Biochemist: The target is late competence development protein ComFB, from Eubacteriales.

Target sequence: MLINMMEHYVDERLSELLKDYNCCKCEVCLEDMKAFSLNRLPPKYVSTVNGQVFTRIKQELESQPSVDLDVAVIQAIQHISAKPRHD

Starting binder: AEEEREEAREEIKEFIEIIEEALEEAEKNQEQDEEILKKTIEKFIKQQKGKGNKEQRKKFVKLIIKSVKKTLKKIKETKKELYELIKELKKAIA

Structure prediction before any mutation:
């Protein structure tokens, strides 16, 4: 099955980083944060289990991709939390 | 039973190869932590120019620095853990 691993990385990283942020974490804000992040990160499409393992290890061990993920997610939290779409 | 053990050995060998290949590629692409941190901060500051007030920009830069430093440290710890895992897996199939 074809999947974009970056969606999982963003979900995981949002979950980790949001623990340190005092902001709205409702479904609308989380989806906006995810969309903002994904639009600033390269997709990582894989179609096999071995491809998923290989891709995840590279993502977690390579400094620049890991830092790029951090920056994109932090910028997403900052951007969305400053202007929530809900009441 | 022997067939099941040999299939397990082959799966473990394949897993070791995937991990080793990913580690090798990650090490080839690794820049120095100081250079990555510096480049990240410089890029971020340029993107923030003229946005928001000075105090907000300062706070955000501090958050980026903290997060990036923690991530770079975790990468080093994870590499150590994967090398130990490979060692144990190779021992189990020896």
């Amino acid at each position: 099955m074809l999947i974009n691993m970056m969606e999982h990385y963003v979900d995981e990283r949002l979950s980790e980083l949001l623990k340190d942020y005092n902001c709205c974490k409702c479904e609308v804000c989380l989806e906006d944060m995810k969309a903002f992040s994904l639009n600033r990160l390269p997709p990582k499409y894989v179609s096999t289990v071995n491809g998923q393992v290989f891709t995840r290890i590279k993502q977690e061990l390579e400094s620049q991709p890991s830092v790029d993920l951090d920056v994109a997610v932090i910028q997403a939290i900052q951007h969305i939390s400053a202007k929530p779409r809900h009441d | 039973a022997e067939e099941e053990r040999e299939e397990a050995r082959e799966e473990i060998k394949e897993f070791i190869e995937i991990i080793e290949e990913a580690l090798e590629e990650a090490e080839k692409n690794q820049e120095q932590d100081e250079e990555i941190l510096k480049k990240t901060i410089e890029k971020f500051i340029k993107q923030q120019k003229g946005k928001g007030n000075k105090e907000q920009r300062k706070k955000f830069v501090k958050l980026i620095i903290k997060s990036v430093k923690k991530t770079l440290k975790k990468i080093k710890e994870t590499k150590k853990e994967l090398y130990e895992l490979i060692k144990e897996l190779k021992k189990a199939i020896a």

Structural biologist: All structures and binding outcomes here are computed predictions, not measurements.

Biochemist: In the first round, binder E14 on helix 1 grazes target N50. How would you describe the impact of E14D?

Structural biologist: Negligible, most likely, so the starting design remains the current lead. The shorter aspartate finds no steady partner, but there was little to lose.

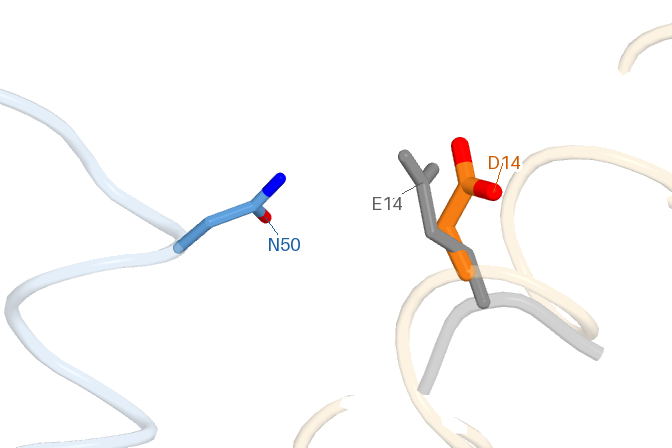
E14D near target N50, with the old side chain gray, the new one orange and target residues blue. Here and below, any dashes link polar atoms that lie close in one sampled model; a bond that most other predictions lack is treated as absent in the text.

Biochemist: Binder E25 rests against target K58 and Q30 hydrogen-bonds to target S63. On helix 2, S67 hydrogen-bonds to target D70 and V68 meets target V67. Is E25K/Q30L/S67T/V68I worth pursuing?

Structural biologist: Not for binding; the prediction is about unchanged. Binder K25 reaches target F54 but sits near the like-charged K58, and binder L30 loses its partner. Binder T67 touches target D70 and I74, while I68 keeps the valine contact. Gains and losses may cancel.

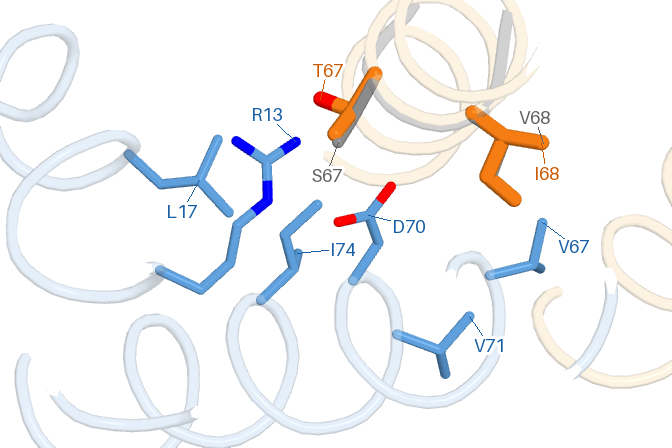
S67T and V68I with target R13, L17, V67, D70, V71 and I74.

Biochemist: Binder I36 contacts target S63 and V67, and F44 contacts target Q75. What is the expected outcome of I36G/F44M?

Structural biologist: Probably unchanged binding. Both new residues only brush the target, but binder D33 gains hydrogen bonds to the backbone of target S63 and Q64, perhaps compensating.

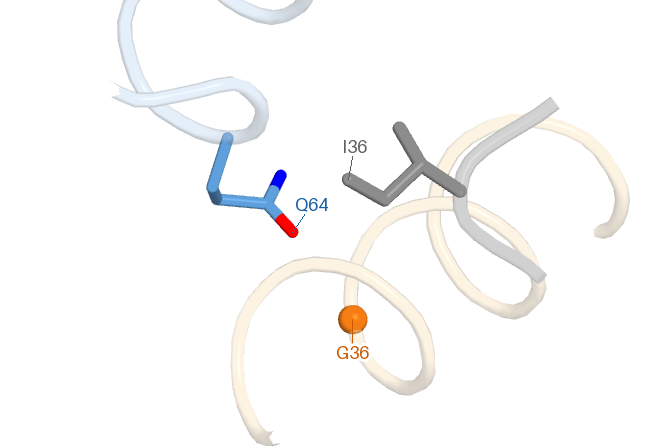
I36G near target Q64, with the old binder laid onto the new pose.

Biochemist: Binder I18 touches target N50, V53 and F54, and T40 touches target V67. Binder S67 bonds to target D70, and I75 meets target L61 and S63. What affinity change is expected for I18F/T40A/S67A/I75K?

Structural biologist: None to speak of is predicted. Binder F18 covers target F54, I57 and K58, while K75 keeps target L61 and hydrogen-bonds to S63. The alanines make only faint contact, possibly offsetting any gain.

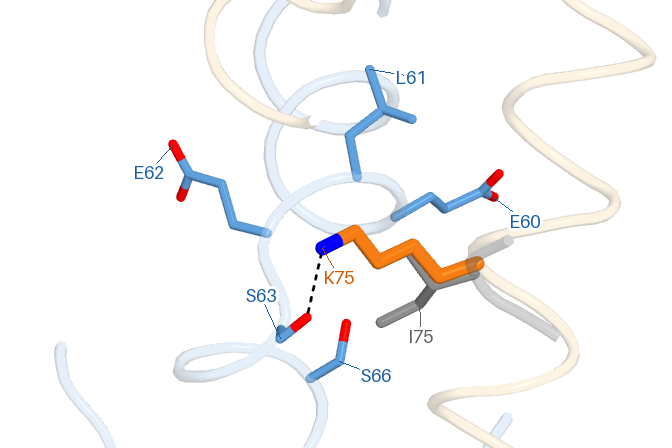
I75K with target E60, L61, E62, S63 and S66.

Biochemist: Binder E14 skims target N50, while T71 touches target S66 and hydrogen-bonds to D70. Is E14Q/T71E predicted to strengthen or weaken binding?

Structural biologist: Predicted to weaken it. Binder Q14 still skims the same asparagine, but E71 replaces a hydrogen bond with a negative charge beside target D70. Repulsion is the likely cause, though this pair doesn't isolate it.

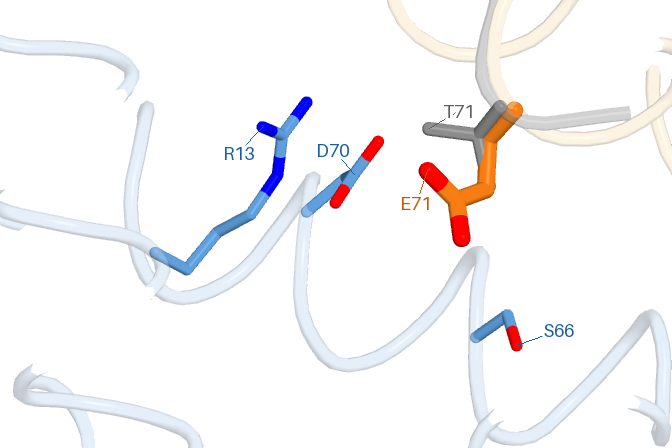
T71E with target R13, S66 and D70.

Biochemist: Binder T40 contacts target V67, and F44 contacts target Q75. Binder Q48 has no steady partner, and L63 brushes target Y21 and I74. Can T40M/F44Y/Q48S/L63H be regarded as beneficial?

Structural biologist: No, it is predicted to be detrimental. Binder M40 keeps its partner, S48 has none, and H63 hydrogen-bonds to target Y21. Binder Y44 shifts onto target V71, which binder I64 loses. Disturbed hydrophobic packing may be responsible.

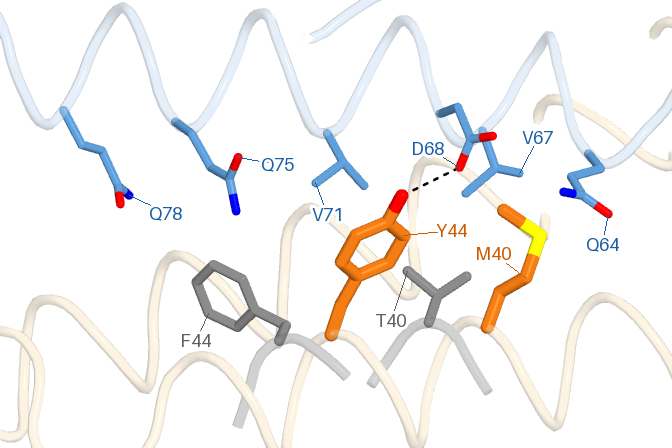
F44Y and T40M with target Q64, V67, D68, V71, Q75 and Q78.

Biochemist: Binder K43, on helix 1, has no lasting target contact. How would you describe the impact of K43R?

Structural biologist: Positive, most likely, and it becomes the current lead. The arginine has no steady partner either, so the contacts don't explain the gain.

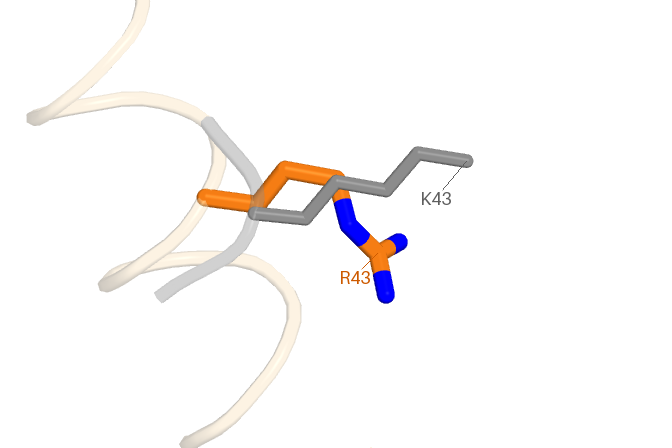
K43R, with no target residue close enough to draw.

Biochemist: In this lead, binder E14 hydrogen-bonds to target N50, and Q30 to target S63. Binder E25 touches target F54 and K58, and F44 touches target I74 and Q75. Is E14Q/E25L/Q30L/F44N worth pursuing?

Structural biologist: No, it is predicted to bind worse. Binder Q14 and L30 lose those hydrogen bonds, and L25 retains only target F54. Binder N44 bonds to target Q75 but leaves I74. The losses plausibly add up.

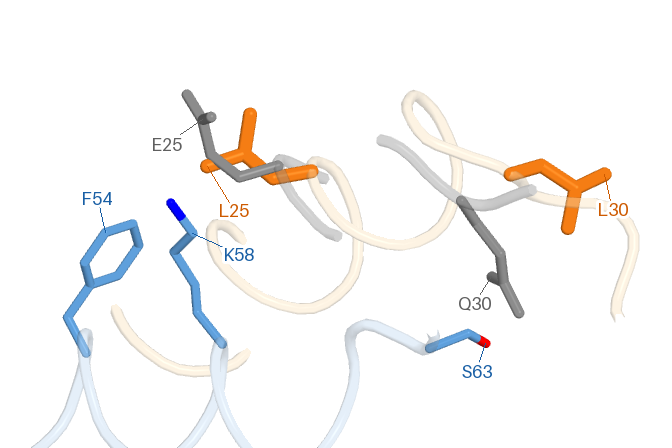
E25L and Q30L with target F54, K58 and S63.

Biochemist: Binder A22 meets target F54 and I57, and E25 meets target F54 and K58. Binder D33 and Q47 hydrogen-bond to target S63 and Q75, respectively. What is the expected outcome of A22I/E25D/D33Y/Q47Y?

Structural biologist: Probably unchanged binding. Binder I22 adds target K58, but D25 loses contact, and neither tyrosine keeps its predecessor's hydrogen bond. Extra packing may balance the polar losses.

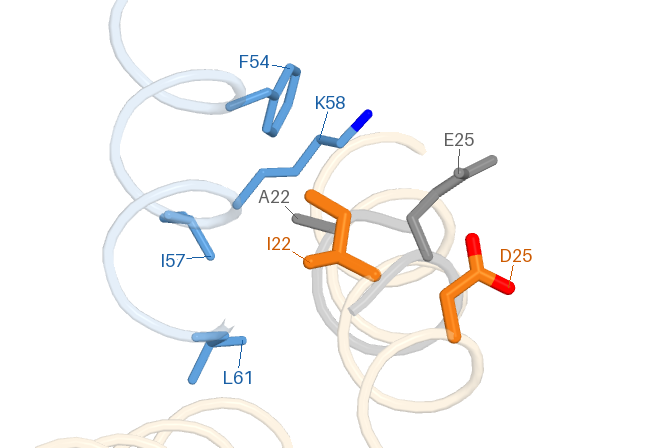
A22I and E25D with target F54, I57, K58 and L61.

Biochemist: Binder L63, on helix 2, lies against target I74. What affinity change is expected for L63Y?

Structural biologist: A predicted decrease. The tyrosine keeps that contact, adds target L17 and Y21, and hydrogen-bonds to target D20. However, binder D33, I36 and K59 lose contacts, so accommodating the ring may shift the binder. The earlier variant with histidine here also fared worse.

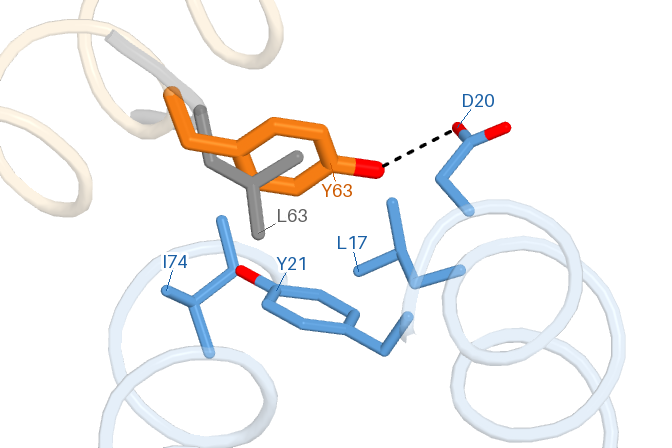
L63Y with target L17, D20, Y21 and I74.

Biochemist: Binder F44 contacts target I74 and Q75, and F60 contacts target Y21 and Q78. Is F44Y/F60R predicted to strengthen or weaken binding?

Structural biologist: Neither; predicted binding stays about the same. Binder Y44 leaves target I74 but hydrogen-bonds to Q78, while binder R60 keeps only that glutamine. This end of the site seems to tolerate polar groups.

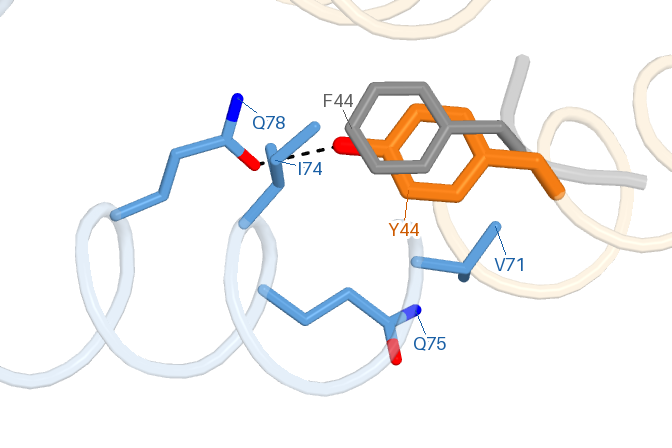
F44Y with target V71, I74, Q75 and Q78.

Biochemist: Binder E25 touches target F54 and K58, and F44 touches target I74 and Q75. Binder A26 and I75 meet target L61, the isoleucine also reaching target S63. Can E25K/A26S/F44L/I75K be regarded as beneficial?

Structural biologist: No, it is predicted to be strongly detrimental. Binder S26 and K75 keep target L61, and K75 bonds to target S63, but binder K25 and L44 hardly engage. Binder N29, Q30 and Q48 all lose hydrogen bonds. Each lysine appeared earlier in a neutral variant, so the combination, A26S or F44L may be at fault.

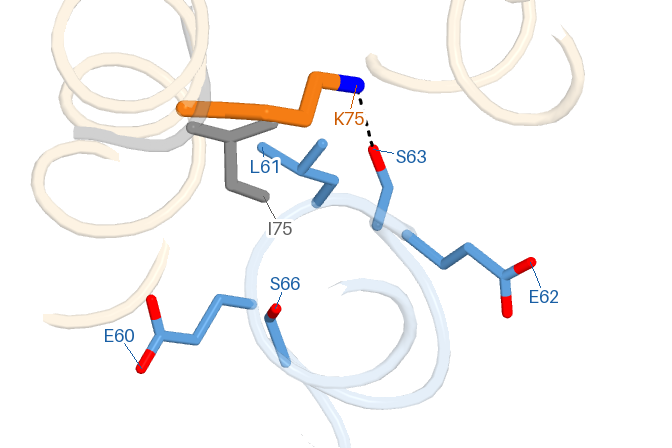
I75K with target E60, L61, E62, S63 and S66.

Biochemist: Binder A22 sits against target F54 and I57, and E31 grazes target Q64. How would you describe the impact of A22G/E31M?

Structural biologist: Negative, most likely. Binder M31 remains peripheral, and G22 only skims the target. Glycine removes a methyl group from a hydrophobic contact and tends to destabilize helices, making it the likelier culprit.

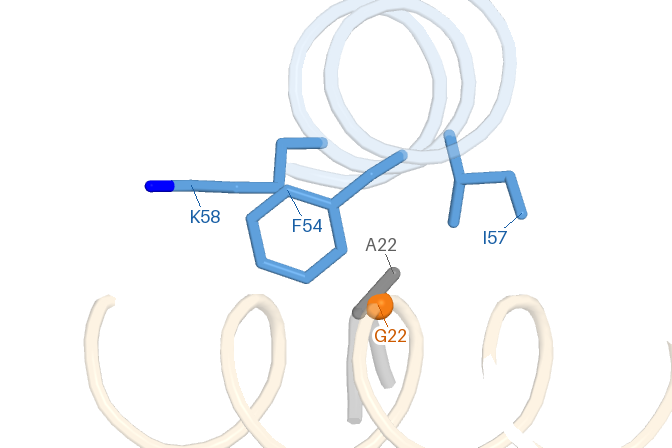
A22G with target F54, I57 and K58.

Biochemist: Binder Q47 hydrogen-bonds to target Q75, and L82, on helix 2, touches target L61. Is Q47D/L82Y worth pursuing?

Structural biologist: Yes, it is predicted to bind better, and both mutations join the current lead. Binder D47 preserves the hydrogen bond. Binder Y82 spans target I57 and L61 and hydrogen-bonds to E60. A ring with a polar tip suits that mixed surface, though either mutation could contribute.

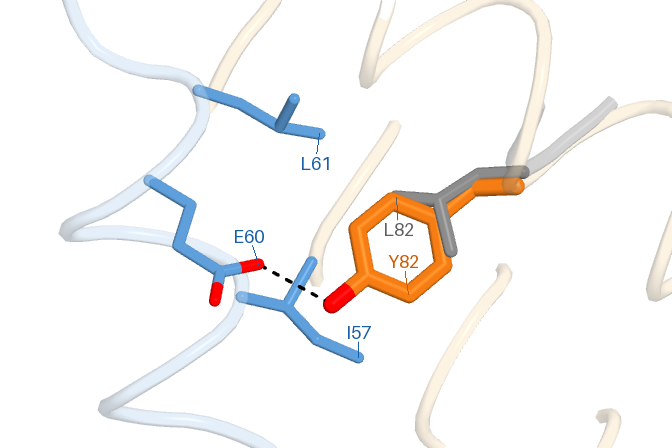
L82Y with target I57, E60 and L61.

Biochemist: Binder E14 bonds to target N50, E31 brushes target S63 and Q64, and I64 contacts target V71 and I74. Binder Y82 engages target I57, E60 and L61. What is the expected outcome of E14D/E31K/I64V/Y82E?

Structural biologist: Probably diminished binding. Binder D14 loses its bond, K31 stays marginal, V64 no longer reaches target V71, and binder E82 merely grazes target L61. Lost hydrophobic coverage is a plausible reason.

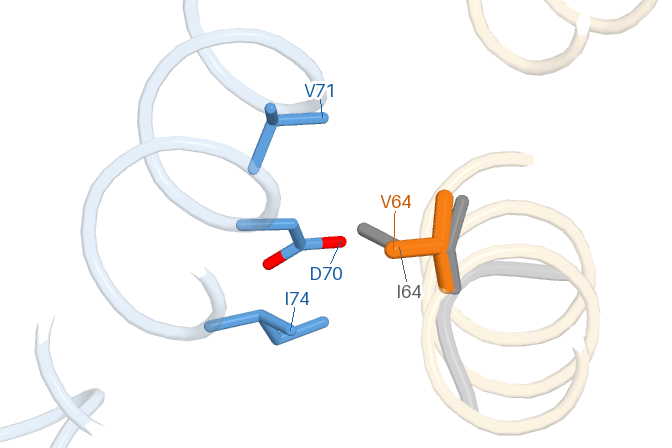
I64V with target D70, V71 and I74.

Biochemist: Binder F15 touches target V53, and I18 touches target N50, V53 and F54. Binder A22 meets target F54 and I57, and N29 hydrogen-bonds to target E62. What affinity change is expected for F15L/I18F/A22T/N29E?

Structural biologist: A predicted increase, and this becomes the current lead. Binder L15 meets target F54, F18 covers target F54, I57 and K58, and T22 reaches target K58 and L61. Binder E29 hydrogen-bonds to the backbone of target S63 and Q64, although binder E14 and Q30 lose their bonds. I18F appeared earlier in a neutral variant, so the gain may depend on its companions.

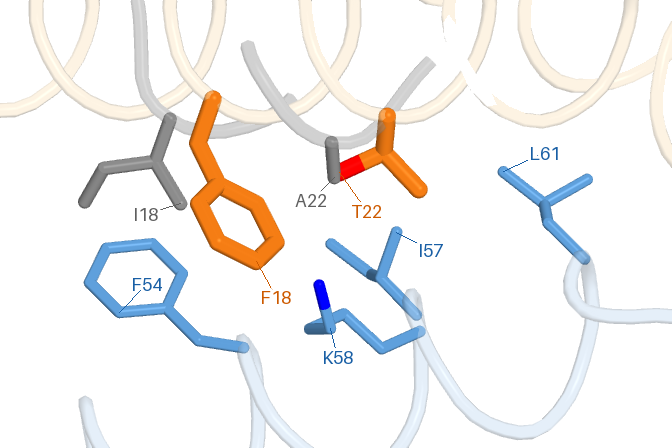
I18F and A22T with target F54, I57, K58 and L61, with the old binder laid onto the new pose.

Biochemist: Which design is best overall?

Structural biologist: The one carrying F15L/I18F/A22T/N29E/K43R/Q47D/L82Y. It is predicted to bind far better than the start, with a confidently modelled interface.

Its sequence: AEEEREEAREEIKELIEFIEETLEEAEKEQEQDEEILKKTIERFIKDQKGKGNKEQRKKFVKLIIKSVKKTLKKIKETKKEYYELIKELKKAIA

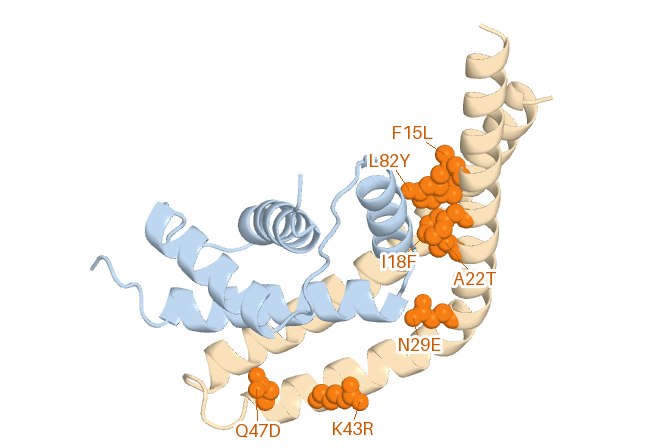
The final complex, with the target pale blue, the binder pale orange and side chains that differ from the start as orange spheres.

Biochemist: What does this target want from a binder?

Structural biologist: The predictions favor covering two hydrophobic patches. Target F54, I57 and L61 take binder L15, F18, I19, T22, L23, A26, I75, T78 and Y82, with rings at 18 and 82. Target V67, V71 and I74 take binder I36, T40, F44, L63, I64, V68 and L72, a largely nonpolar set.

Polar partners complete the fit: binder E29 and D33 at the target's S63 turn, hydroxyls from binder S67 and T71 for target D70, and binder D47 and Q48 for target Q75 and Q78. Arginine is favored at binder 43, for reasons unclear.

The predictions disfavor tyrosine at binder 63. Less certainly, since these came with other mutations, they disfavor glutamate at binder 71 or 82, glycine at 22, and smaller side chains at 64.